# A nanobody against the GGDEF domain of VdcA

The target is the GGDEF domain of VdcA, a diguanylate cyclase from Vibrio cholerae serotype O1. Enzymes of this family make the bacterial second messenger cyclic di-GMP.

Target sequence: QQVSLIMLDIDHFKALNDNYGHLFGDQIIRAIAKRLQSLCRDGVTAYRYGGEEFALIAPHKSLRIARQFAESVRRSIEKLTVKDRRSGQSVGSITASFGVVEKIEGDSLESLIGRADGLLYEAKNLGRNRVMPL

Starting nanobody (VHH) sequence: DVQLVESGGGLVQPGGSLRLSCAASGFTSSLSRMGWFRQAPGKEREFIGAIRPNFSYAFYAVSVKGRFTISRDNSKNTLYLQMNSLRPEDTAVYYCAAAGPRGTGADNWSYWGQGTLVTVSS

Predicted structure:
Amino acid sequence: QQVSLIMLDIDHFKALNDNYGHLFGDQIIRAIAKRLQSLCRDGVTAYRYGGEEFALIAPHKSLRIARQFAESVRRSIEKLTVKDRRSGQSVGSITASFGVVEKIEGDSLESLIGRADGLLYEAKNLGRNRVMPL
Amino acid sequence: DVQLVESGGGLVQPGGSLRLSCAASGFTSSLSRMGWFRQAPGKEREFIGAIRPNFSYAFYAVSVKGRFTISRDNSKNTLYLQMNSLRPEDTAVYYCAAAGPRGTGADNWSYWGQGTLVTVSS
Repeated sequence: QQVSLIMLDIDHFKALNDNYGHLFGDQIIRAIAKRLQSLCRDGVTAYRYGGEEFALIAPHKSLRIARQFAESVRRSIEKLTVKDRRSGQSVGSITASFGVVEKIEGDSLESLIGRADGLLYEAKNLGRNRVMPL
Repeated sequence: DVQLVESGGGLVQPGGSLRLSCAASGFTSSLSRMGWFRQAPGKEREFIGAIRPNFSYAFYAVSVKGRFTISRDNSKNTLYLQMNSLRPEDTAVYYCAAAGPRGTGADNWSYWGQGTLVTVSS
């Protein structure tokens, strides 16, 4: 059955925790989770995979369509403003990097995730705040 | 609180093979990735590949794809790098590294071994 996976990771999350504290990091995670939940439709589901990593499962969507959706998610995350509760200061742009794959014959769950991990790594290596593949 | 110790480096002829090991100890349950890097003399450290805990599927840098294989033995808490078809340009100090804990950044490579030298030469 046709299905695509989008793996994403919040850019520079360690630096956010180091600069603003781990409670602020938790705020960011919650804000991202809410935004993902609001954007998912047509059977797409969002999961917190662990820490600052999220997975979107997109049934019946080709690589091209899933990539387009990931790009809309990326832009939506880029527009988020998260306020540090202690200072009241907005932190500005939070960004994420994305790896997108379509399931192929022979994929296990691990190989599907691993292929997405490779593309996610590539997105980060090319400067973050982007979706791979191009 | 995570310690990584590499072994298995040495001298090998071009075209040869070598397997590196990385013994992990300490609080490893929260790691997001384990992987391998290398640093040739006068060059920046280069990513080789990585694997998630308890996965059998790894991902690799393009420069080594098809020649190098990462695997794990969970019963020994050990990560392996099998290197085949070695070339002189693979000469480097090879490092085992771990990213984590989870929630601190999946690319937060906080833990490093001391490295093991691989020399590929006639």

Numbering is sequential along each chain, with no antibody scheme applied. Every structure described here is a computer model, and every binding outcome is a prediction drawn from such models, not a measurement.

The target's site has an acidic center formed by Asp9, Glu52, Glu53 and Asp117. Helical residues flank it, with Phe13, Lys14, Asn17 and His22 in one patch and the stretch from Glu110 to Lys124 in another. The starting binder lays its CDR2 aromatics along the second patch and pairs Arg33 and Arg52 with target Glu53 and Asp117, while CDR3 reaches toward target Glu52 and Asn17.

Each variant is built on, and compared with, the best design so far, called the template.

## 1. p.Pro101Leu and p.Gly103Phe

In the binder's CDR3, Pro101 has no lasting contact with the target, and Gly103 hydrogen-bonds through its backbone to target Asn17. Computed binding goes up, and this variant becomes the template.

Phe103 rests against target Phe13, Lys14, Asn17 and His22, while Leu101 only grazes target Gly51. Binder Arg102 also gains a hold on His22. The ring probably covers surface that glycine left bare, although the two mutations are not tested separately.

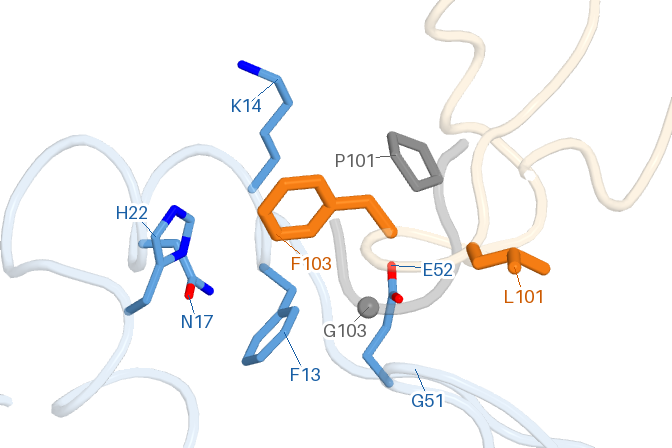
The p.Gly103Phe and p.Pro101Leu mutations near target Phe13, Lys14, Asn17, His22 and Gly51, with old side chains gray, new ones orange and target residues blue. In every panel, a dashed line is a polar contact in that particular model; only those that persist from model to model count as bonds in the text.

## 2. p.Phe55Met and p.Thr104Ser

Phe55 in CDR2 lies against target Glu110 and Ile113, and Thr104 in CDR3 hydrogen-bonds to target Gly51, Glu52 and Glu53. With both replaced, computed binding goes down, so the template stays.

Both new residues keep these partners, but binder Arg52 loses its packing against Ile113. A flexible methionine may support this corner less well than a flat ring, though this variant alone cannot assign the loss.

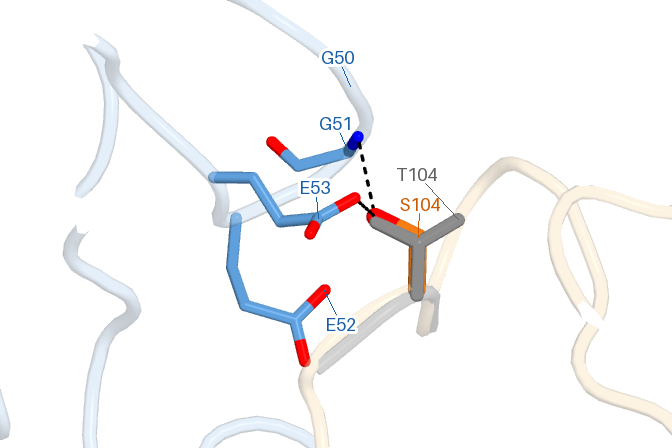
The p.Thr104Ser mutation beside target Gly50, Gly51, Glu52 and Glu53.

## 3. p.Leu101Ala and p.Arg102Lys

Binder Leu101 brushes target Gly51. Its neighbor Arg102 hydrogen-bonds to target Asn17 and His22 and forms a salt bridge with Asp26. Computed binding goes down slightly, and the pair is not kept.

Lys102 holds only His22, and Ala101 still brushes Gly51. Farther away, binder Asp107 loses its salt bridge to target Lys124. The small cost could come from these lost polar contacts or from trimming the leucine.

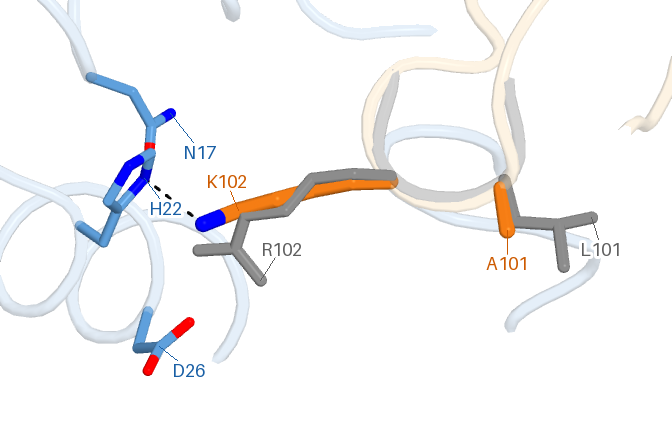
The p.Arg102Lys and p.Leu101Ala mutations with target Asn17, His22 and Asp26.

## 4. p.Phe59Gln and p.Gly105His

Phe59 in CDR2 covers target Asp117, Gly118 and Tyr121, while the backbone of Gly105 in CDR3 bonds to target Glu52. Computed binding goes down sharply, leaving the template in place.

The model gives no reliable placement for this binder, so new contacts cannot be read. Losing an aromatic face and crowding the loop where glycine sat are both plausible causes.

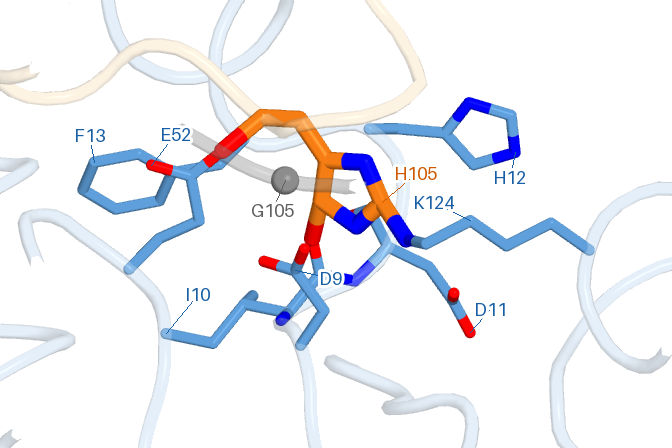
The p.Gly105His mutation among target Asp9 to Phe13, Glu52 and Lys124.

## 5. p.Thr104Ser

Binder Thr104, which bonds to target Gly51, Glu52 and Glu53, now changes alone. Computed binding holds about level, and the template keeps threonine.

Serine preserves the hydroxyl and the same hydrogen bonds, so the methyl group appears dispensable. This points to p.Phe55Met as the likelier source of the loss in variant 2.

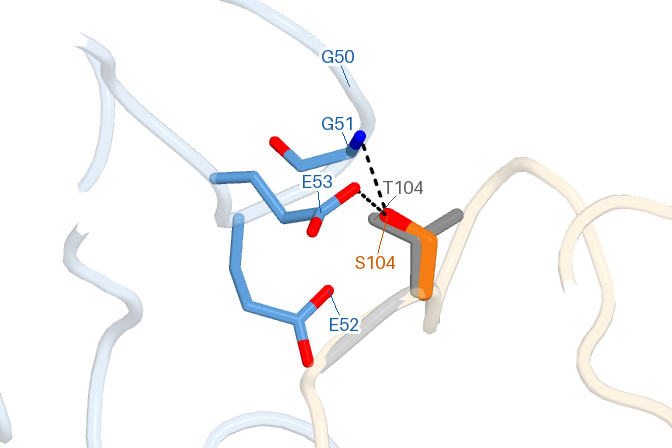
The p.Thr104Ser mutation against target Gly50 to Glu53.

## 6. p.Arg102Gly and p.Phe103Asp

Binder Arg102 engages target Asn17, His22 and Asp26, and binder Phe103 covers the patch around target Phe13. Replacing them sends computed binding far down, and neither mutation is retained.

Neither new residue keeps a stable contact, and binder Arg33 loses its salt bridge to target Glu53. Aspartate is short and costly to strip of water, which likely makes it a poor substitute for the ring. Glycine may also loosen the loop.

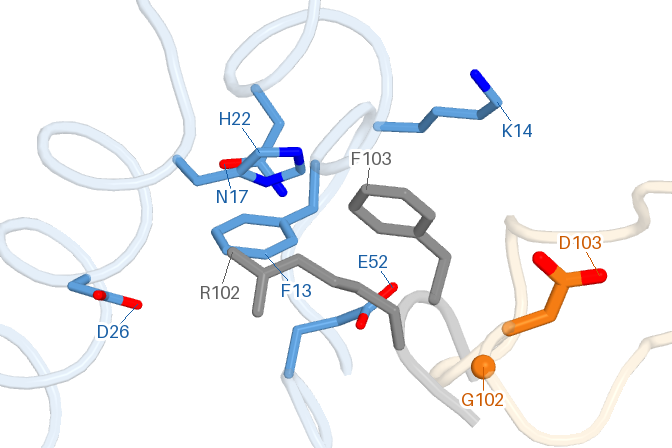
The p.Phe103Asp and p.Arg102Gly mutations near target Phe13, Lys14, Asn17, His22 and Asp26.

## 7. p.Arg102His and p.Thr104Leu

In the template, Arg102 reaches target Asn17, His22 and Asp26, while Thr104 bonds to the target's Gly51 to Glu53 segment. Computed binding goes down by a wide margin, and the template stands.

The loop sits differently: His102 moves to target Gly51 and Glu52, and Leu104 lies against target Asp9, Glu53, Leu120 and Lys124. Binder Phe103 leaves target Phe13. Leucine has no hydroxyl, so the loop may have lost a bond that sets its position.

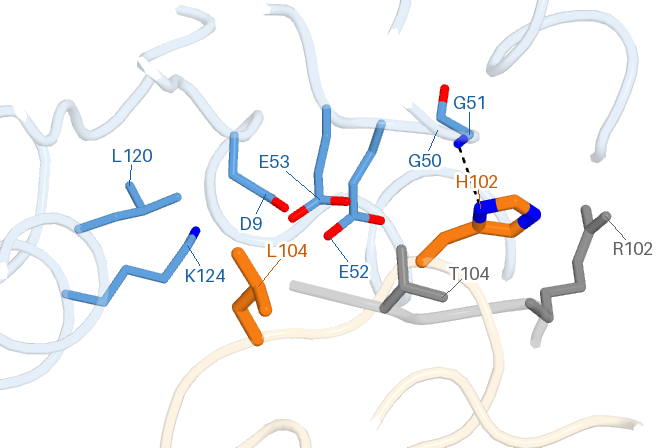
The p.Thr104Leu and p.Arg102His mutations, with the template laid onto the new pose, near target Asp9, Gly51, Glu52, Glu53, Leu120 and Lys124.

## 8. p.Arg52Ile and p.Thr104Tyr

Arg52 in CDR2 forms salt bridges with target Glu53 and Asp117 and leans on Tyr49 and Ile113. Binder Thr104 also bonds to Glu53. Computed binding goes down steeply, and the variant is set aside.

No dependable pose emerges. The pair removes two polar partners of the acidic center and adds a bulky ring, so either mutation could be responsible.

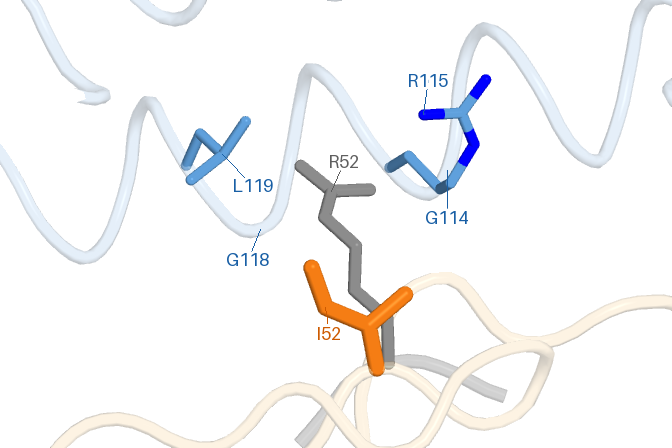
The p.Arg52Ile mutation, with the template laid onto the new pose, near target Gly114, Arg115, Gly118 and Leu119.

## 9. p.Arg102Glu and p.Phe103Gly

Binder Arg102 and Phe103 share target Asn17 and His22, with the arginine extending to Asp26 and the ring to Phe13 and Lys14. Here computed binding goes far down, and the template is unchanged.

Glu102 finds no steady partner, Gly103 only skims target Glu52, and binder Thr104 loses its bonds to Glu52 and Glu53. Removing the ring may unseat the loop, but the effect of the charge reversal cannot be separated here.

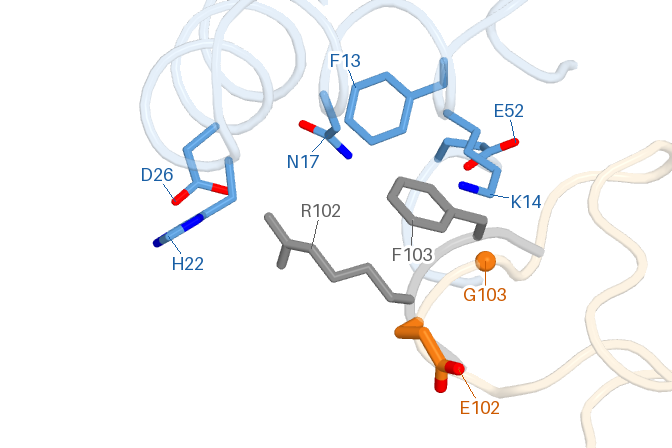
The p.Phe103Gly and p.Arg102Glu mutations with target Phe13, Lys14, Asn17, His22, Asp26 and Glu52.

## 10. p.Arg52Met

This variant changes only binder Arg52, the partner of target Glu53 and Asp117. Computed binding goes down heavily, so arginine stays.

The binder can no longer be placed with confidence. Methionine offers a long side chain without a charge, which suggests that the salt bridges are central to what arginine contributes.

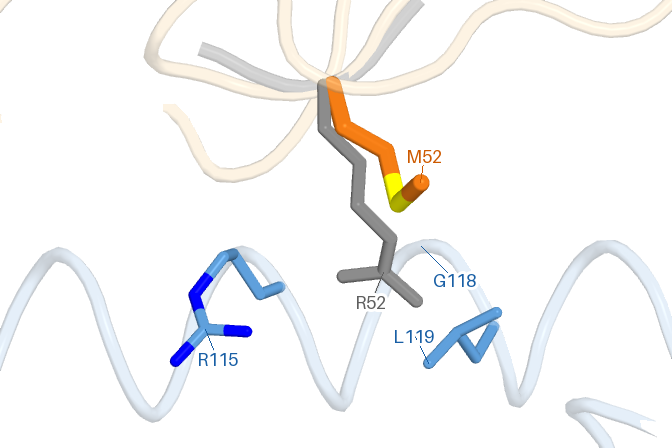
The p.Arg52Met mutation, with the template laid onto the new pose, near target Arg115, Gly118 and Leu119.

## 11. p.Tyr57Asp and p.Arg102Tyr

Tyr57 in CDR2 lies over target Glu110, Ser111 and Gly114, and binder Arg102 contacts target Asn17, His22 and Asp26. The pair drives computed binding far down and is discarded.

The pose is too uncertain to interpret. Exchanging a ring for a carboxylate beside Glu110 could cost packing and add repulsion, although Tyr102 may contribute as well.

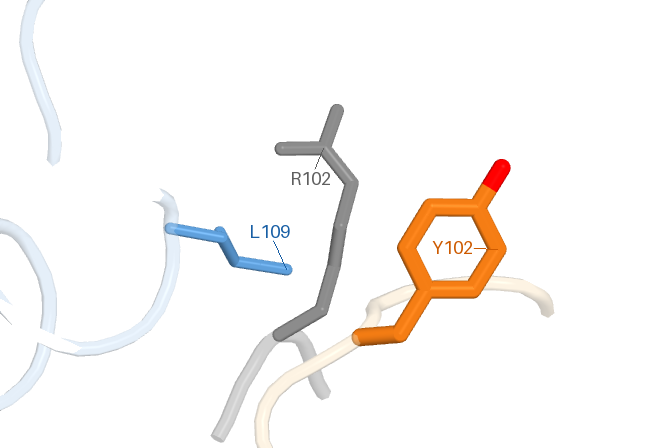
The p.Arg102Tyr mutation, with the template laid onto the new pose, near target Leu109.

## 12. p.Arg52Val and p.Phe55Lys

Binder Arg52 and Phe55 both touch target Ile113, and the arginine also pairs with target Glu53 and Asp117. Computed binding goes down sharply, and the template remains.

The model settles on no trustworthy arrangement. Given variant 10, losing Arg52 is probably enough to explain this, so little can be learned about Lys55.

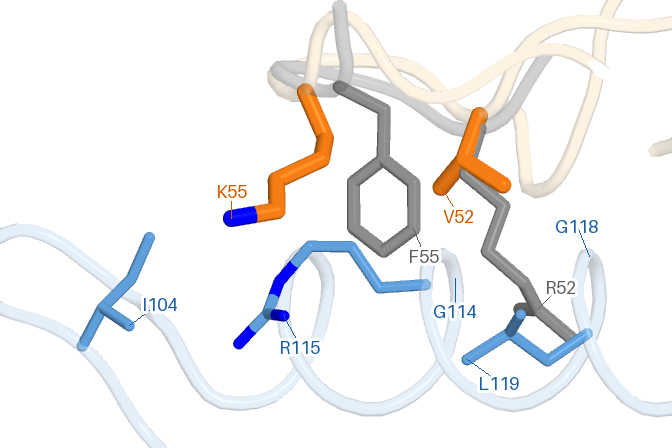
The p.Arg52Val and p.Phe55Lys mutations, with the template laid onto the new pose, near target Ile104, Gly114, Arg115, Gly118 and Leu119.

## 13. p.Phe103Asp and p.Gly105His

Binder Phe103 sits on the target's Phe13 patch, and binder Gly105 makes a backbone bond to target Glu52. Computed binding goes down a long way, and neither mutation is carried forward.

There is no credible pose to inspect. Each mutation has already appeared in another pair with a large loss, so both are suspect, but neither is isolated.

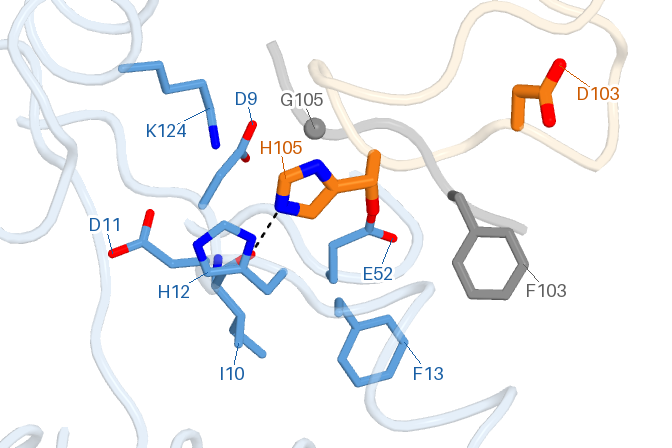
The p.Gly105His and p.Phe103Asp mutations near target Asp9 to Phe13, Glu52 and Lys124.

## 14. p.Ser56Tyr and p.Thr104Lys

Ser56 in CDR2 bonds to target Glu110 through both backbone and side chain. Binder Thr104 bonds to target Gly51, Glu52 and Glu53. Computed binding goes far down, so the template keeps both residues.

Tyr56 retains only the backbone bond. Lys104 touches target Gly50 and keeps its backbone bond to Glu52, but loses Gly51 and Glu53 and forms no salt bridge. Even beside these acids, a positive charge seems a poor replacement for a small, well-placed hydroxyl, though the tyrosine may share the blame.

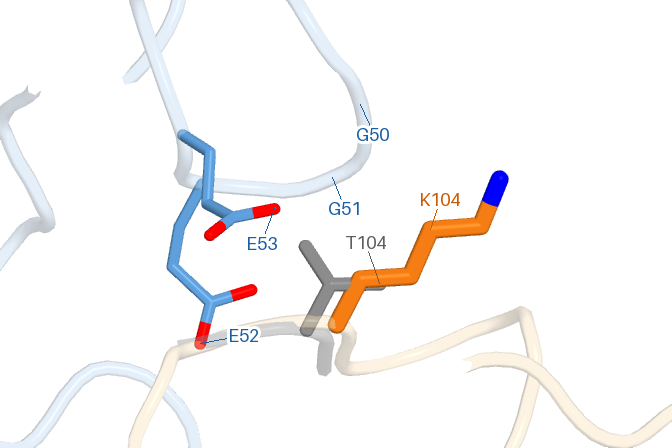
The p.Thr104Lys mutation beside target Gly50 to Glu53.

## 15. p.Phe55Leu

Binder Phe55 rests against target Glu110 and Ile113. With leucine there, computed binding goes down, and phenylalanine is retained.

Leu55 touches the same residues, but binder Arg52 loses contact with Ile113, as in variant 2, and binder Tyr57 loses Glu110. The ring appears to support its neighbors in a way that hydrophobicity alone does not.

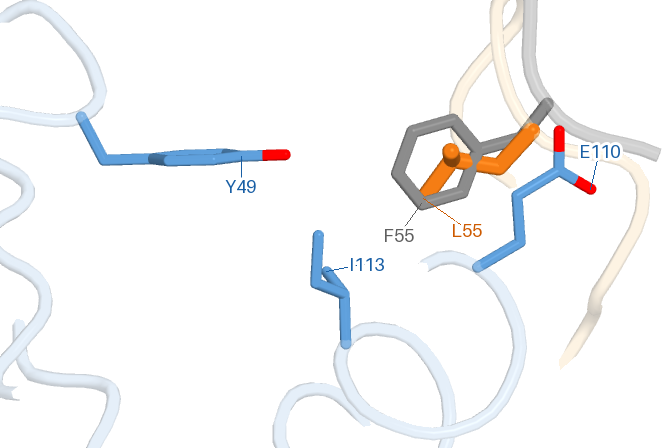
The p.Phe55Leu mutation with target Tyr49, Glu110 and Ile113.

## 16. p.Ala106Val

Ala106 in CDR3 makes a backbone hydrogen bond to target Asp9 and touches target Leu120. Computed binding goes up, making this variant the template.

Val106 keeps both contacts and extends to target Tyr121 and Lys124. Its extra methyl groups probably fill nonpolar space along the helix that alanine cannot reach.

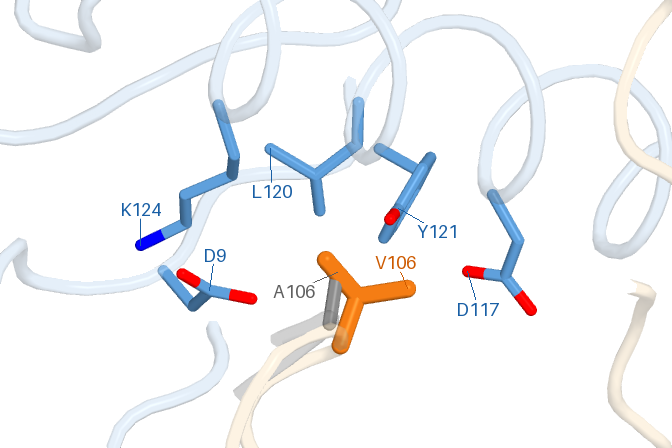
The p.Ala106Val mutation among target Asp9, Asp117, Leu120, Tyr121 and Lys124.

## 17. p.Phe55Leu and p.Phe103Gly

In this template, Phe55 meets target Glu110 and Ile113, and Phe103 meets target Phe13, Lys14 and Asn17. Computed binding goes down steeply, and the variant is dropped.

Leu55 keeps its partners, but Gly103 makes only glancing contact, and binder Thr104 loses its bonds to target Gly51 and Glu53. The loss exceeds that seen earlier with p.Phe55Leu alone, suggesting that Phe103 both covers its patch and steadies the loop.

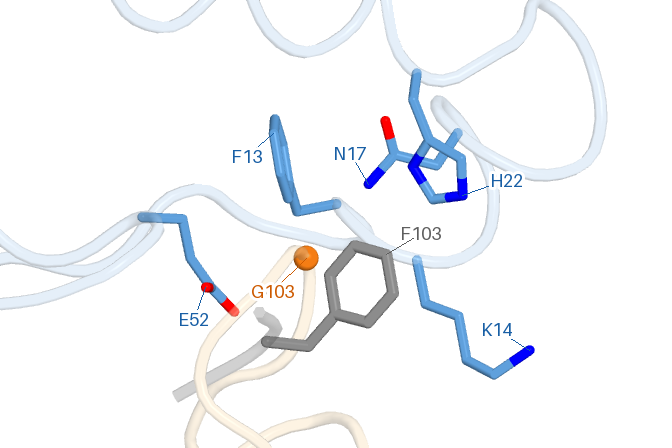
The p.Phe103Gly mutation near target Phe13, Lys14, Asn17, His22 and Glu52.

## 18. p.Arg102Glu and p.Val106Leu

In the current model, binder Arg102 merely rests against target His22. Binder Val106 bonds to target Asp9 and touches Leu120, Tyr121 and Lys124. Computed binding goes up slightly, and both mutations enter the template.

Glu102 hydrogen-bonds to His22. Leu106 keeps Asp9, Leu120 and Tyr121 but not Lys124, and binder Asp107 gains a bond to the backbone of target His12 while nearing the like-charged Asp11. These contacts do not clearly explain the gain. Position 102 evidently tolerates a negative charge, which points to the missing ring as the main trouble in variant 9.

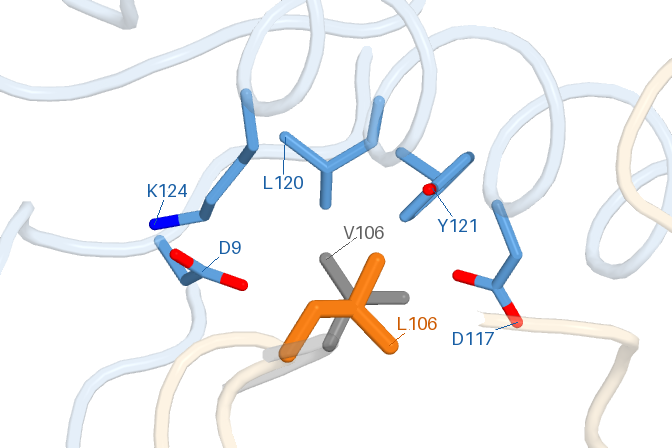
The p.Val106Leu mutation among target Asp9, Asp117, Leu120, Tyr121 and Lys124.

## 19. p.Ser56Asn

Binder Ser56 holds target Glu110 through backbone and side-chain hydrogen bonds. Computed binding is essentially unchanged, and serine stays.

Asn56 keeps only the backbone bond, while binder Ala61 and Asn108 pick up contacts with target Tyr121 and Lys14, respectively. The serine's side-chain bond either matters little or is offset by these additions.

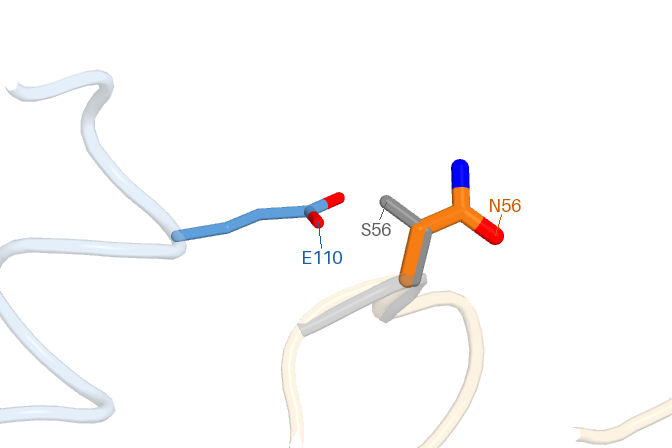
The p.Ser56Asn mutation beside target Glu110.

## The final design and what the target favors

The best design is variant 18, which differs from the start by p.Pro101Leu, p.Arg102Glu, p.Gly103Phe and p.Ala106Leu. Its computed binding is far above that of the starting nanobody, and its interface is predicted with confidence.

Final sequence: DVQLVESGGGLVQPGGSLRLSCAASGFTSSLSRMGWFRQAPGKEREFIGAIRPNFSYAFYAVSVKGRFTISRDNSKNTLYLQMNSLRPEDTAVYYCAAAGLEFTGLDNWSYWGQGTLVTVSS

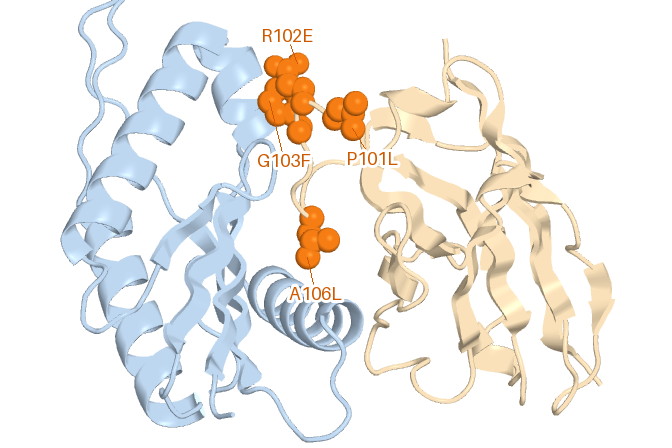
The whole final complex, with the target pale blue, the binder pale orange and the side chains that differ from the start as orange spheres.

The predictions favor a binder that meets target Glu53 and Asp117 with positive charge. Binder Arg33 and Arg52 supply it, and every variant lacking Arg52 fares far worse. Along the helix that starts near target Glu110, they favor an aromatic ring at binder position 55 over leucine and probably methionine. Binder Tyr57 and Phe59 also seem worth keeping, although they are changed only alongside other residues.

In CDR3, the predictions favor phenylalanine at 103 against the target's Phe13 patch, threonine or serine at 104 to bond with target Gly51 and Glu53, and valine or leucine at 106 against target Leu120 and Tyr121. Binder positions 56 and 102 allow some choice among polar side chains. The changes to avoid are removing the charge at binder position 52, removing the rings at 55 or 103 and, on the evidence of paired mutations, placing large side chains at 104 or 105.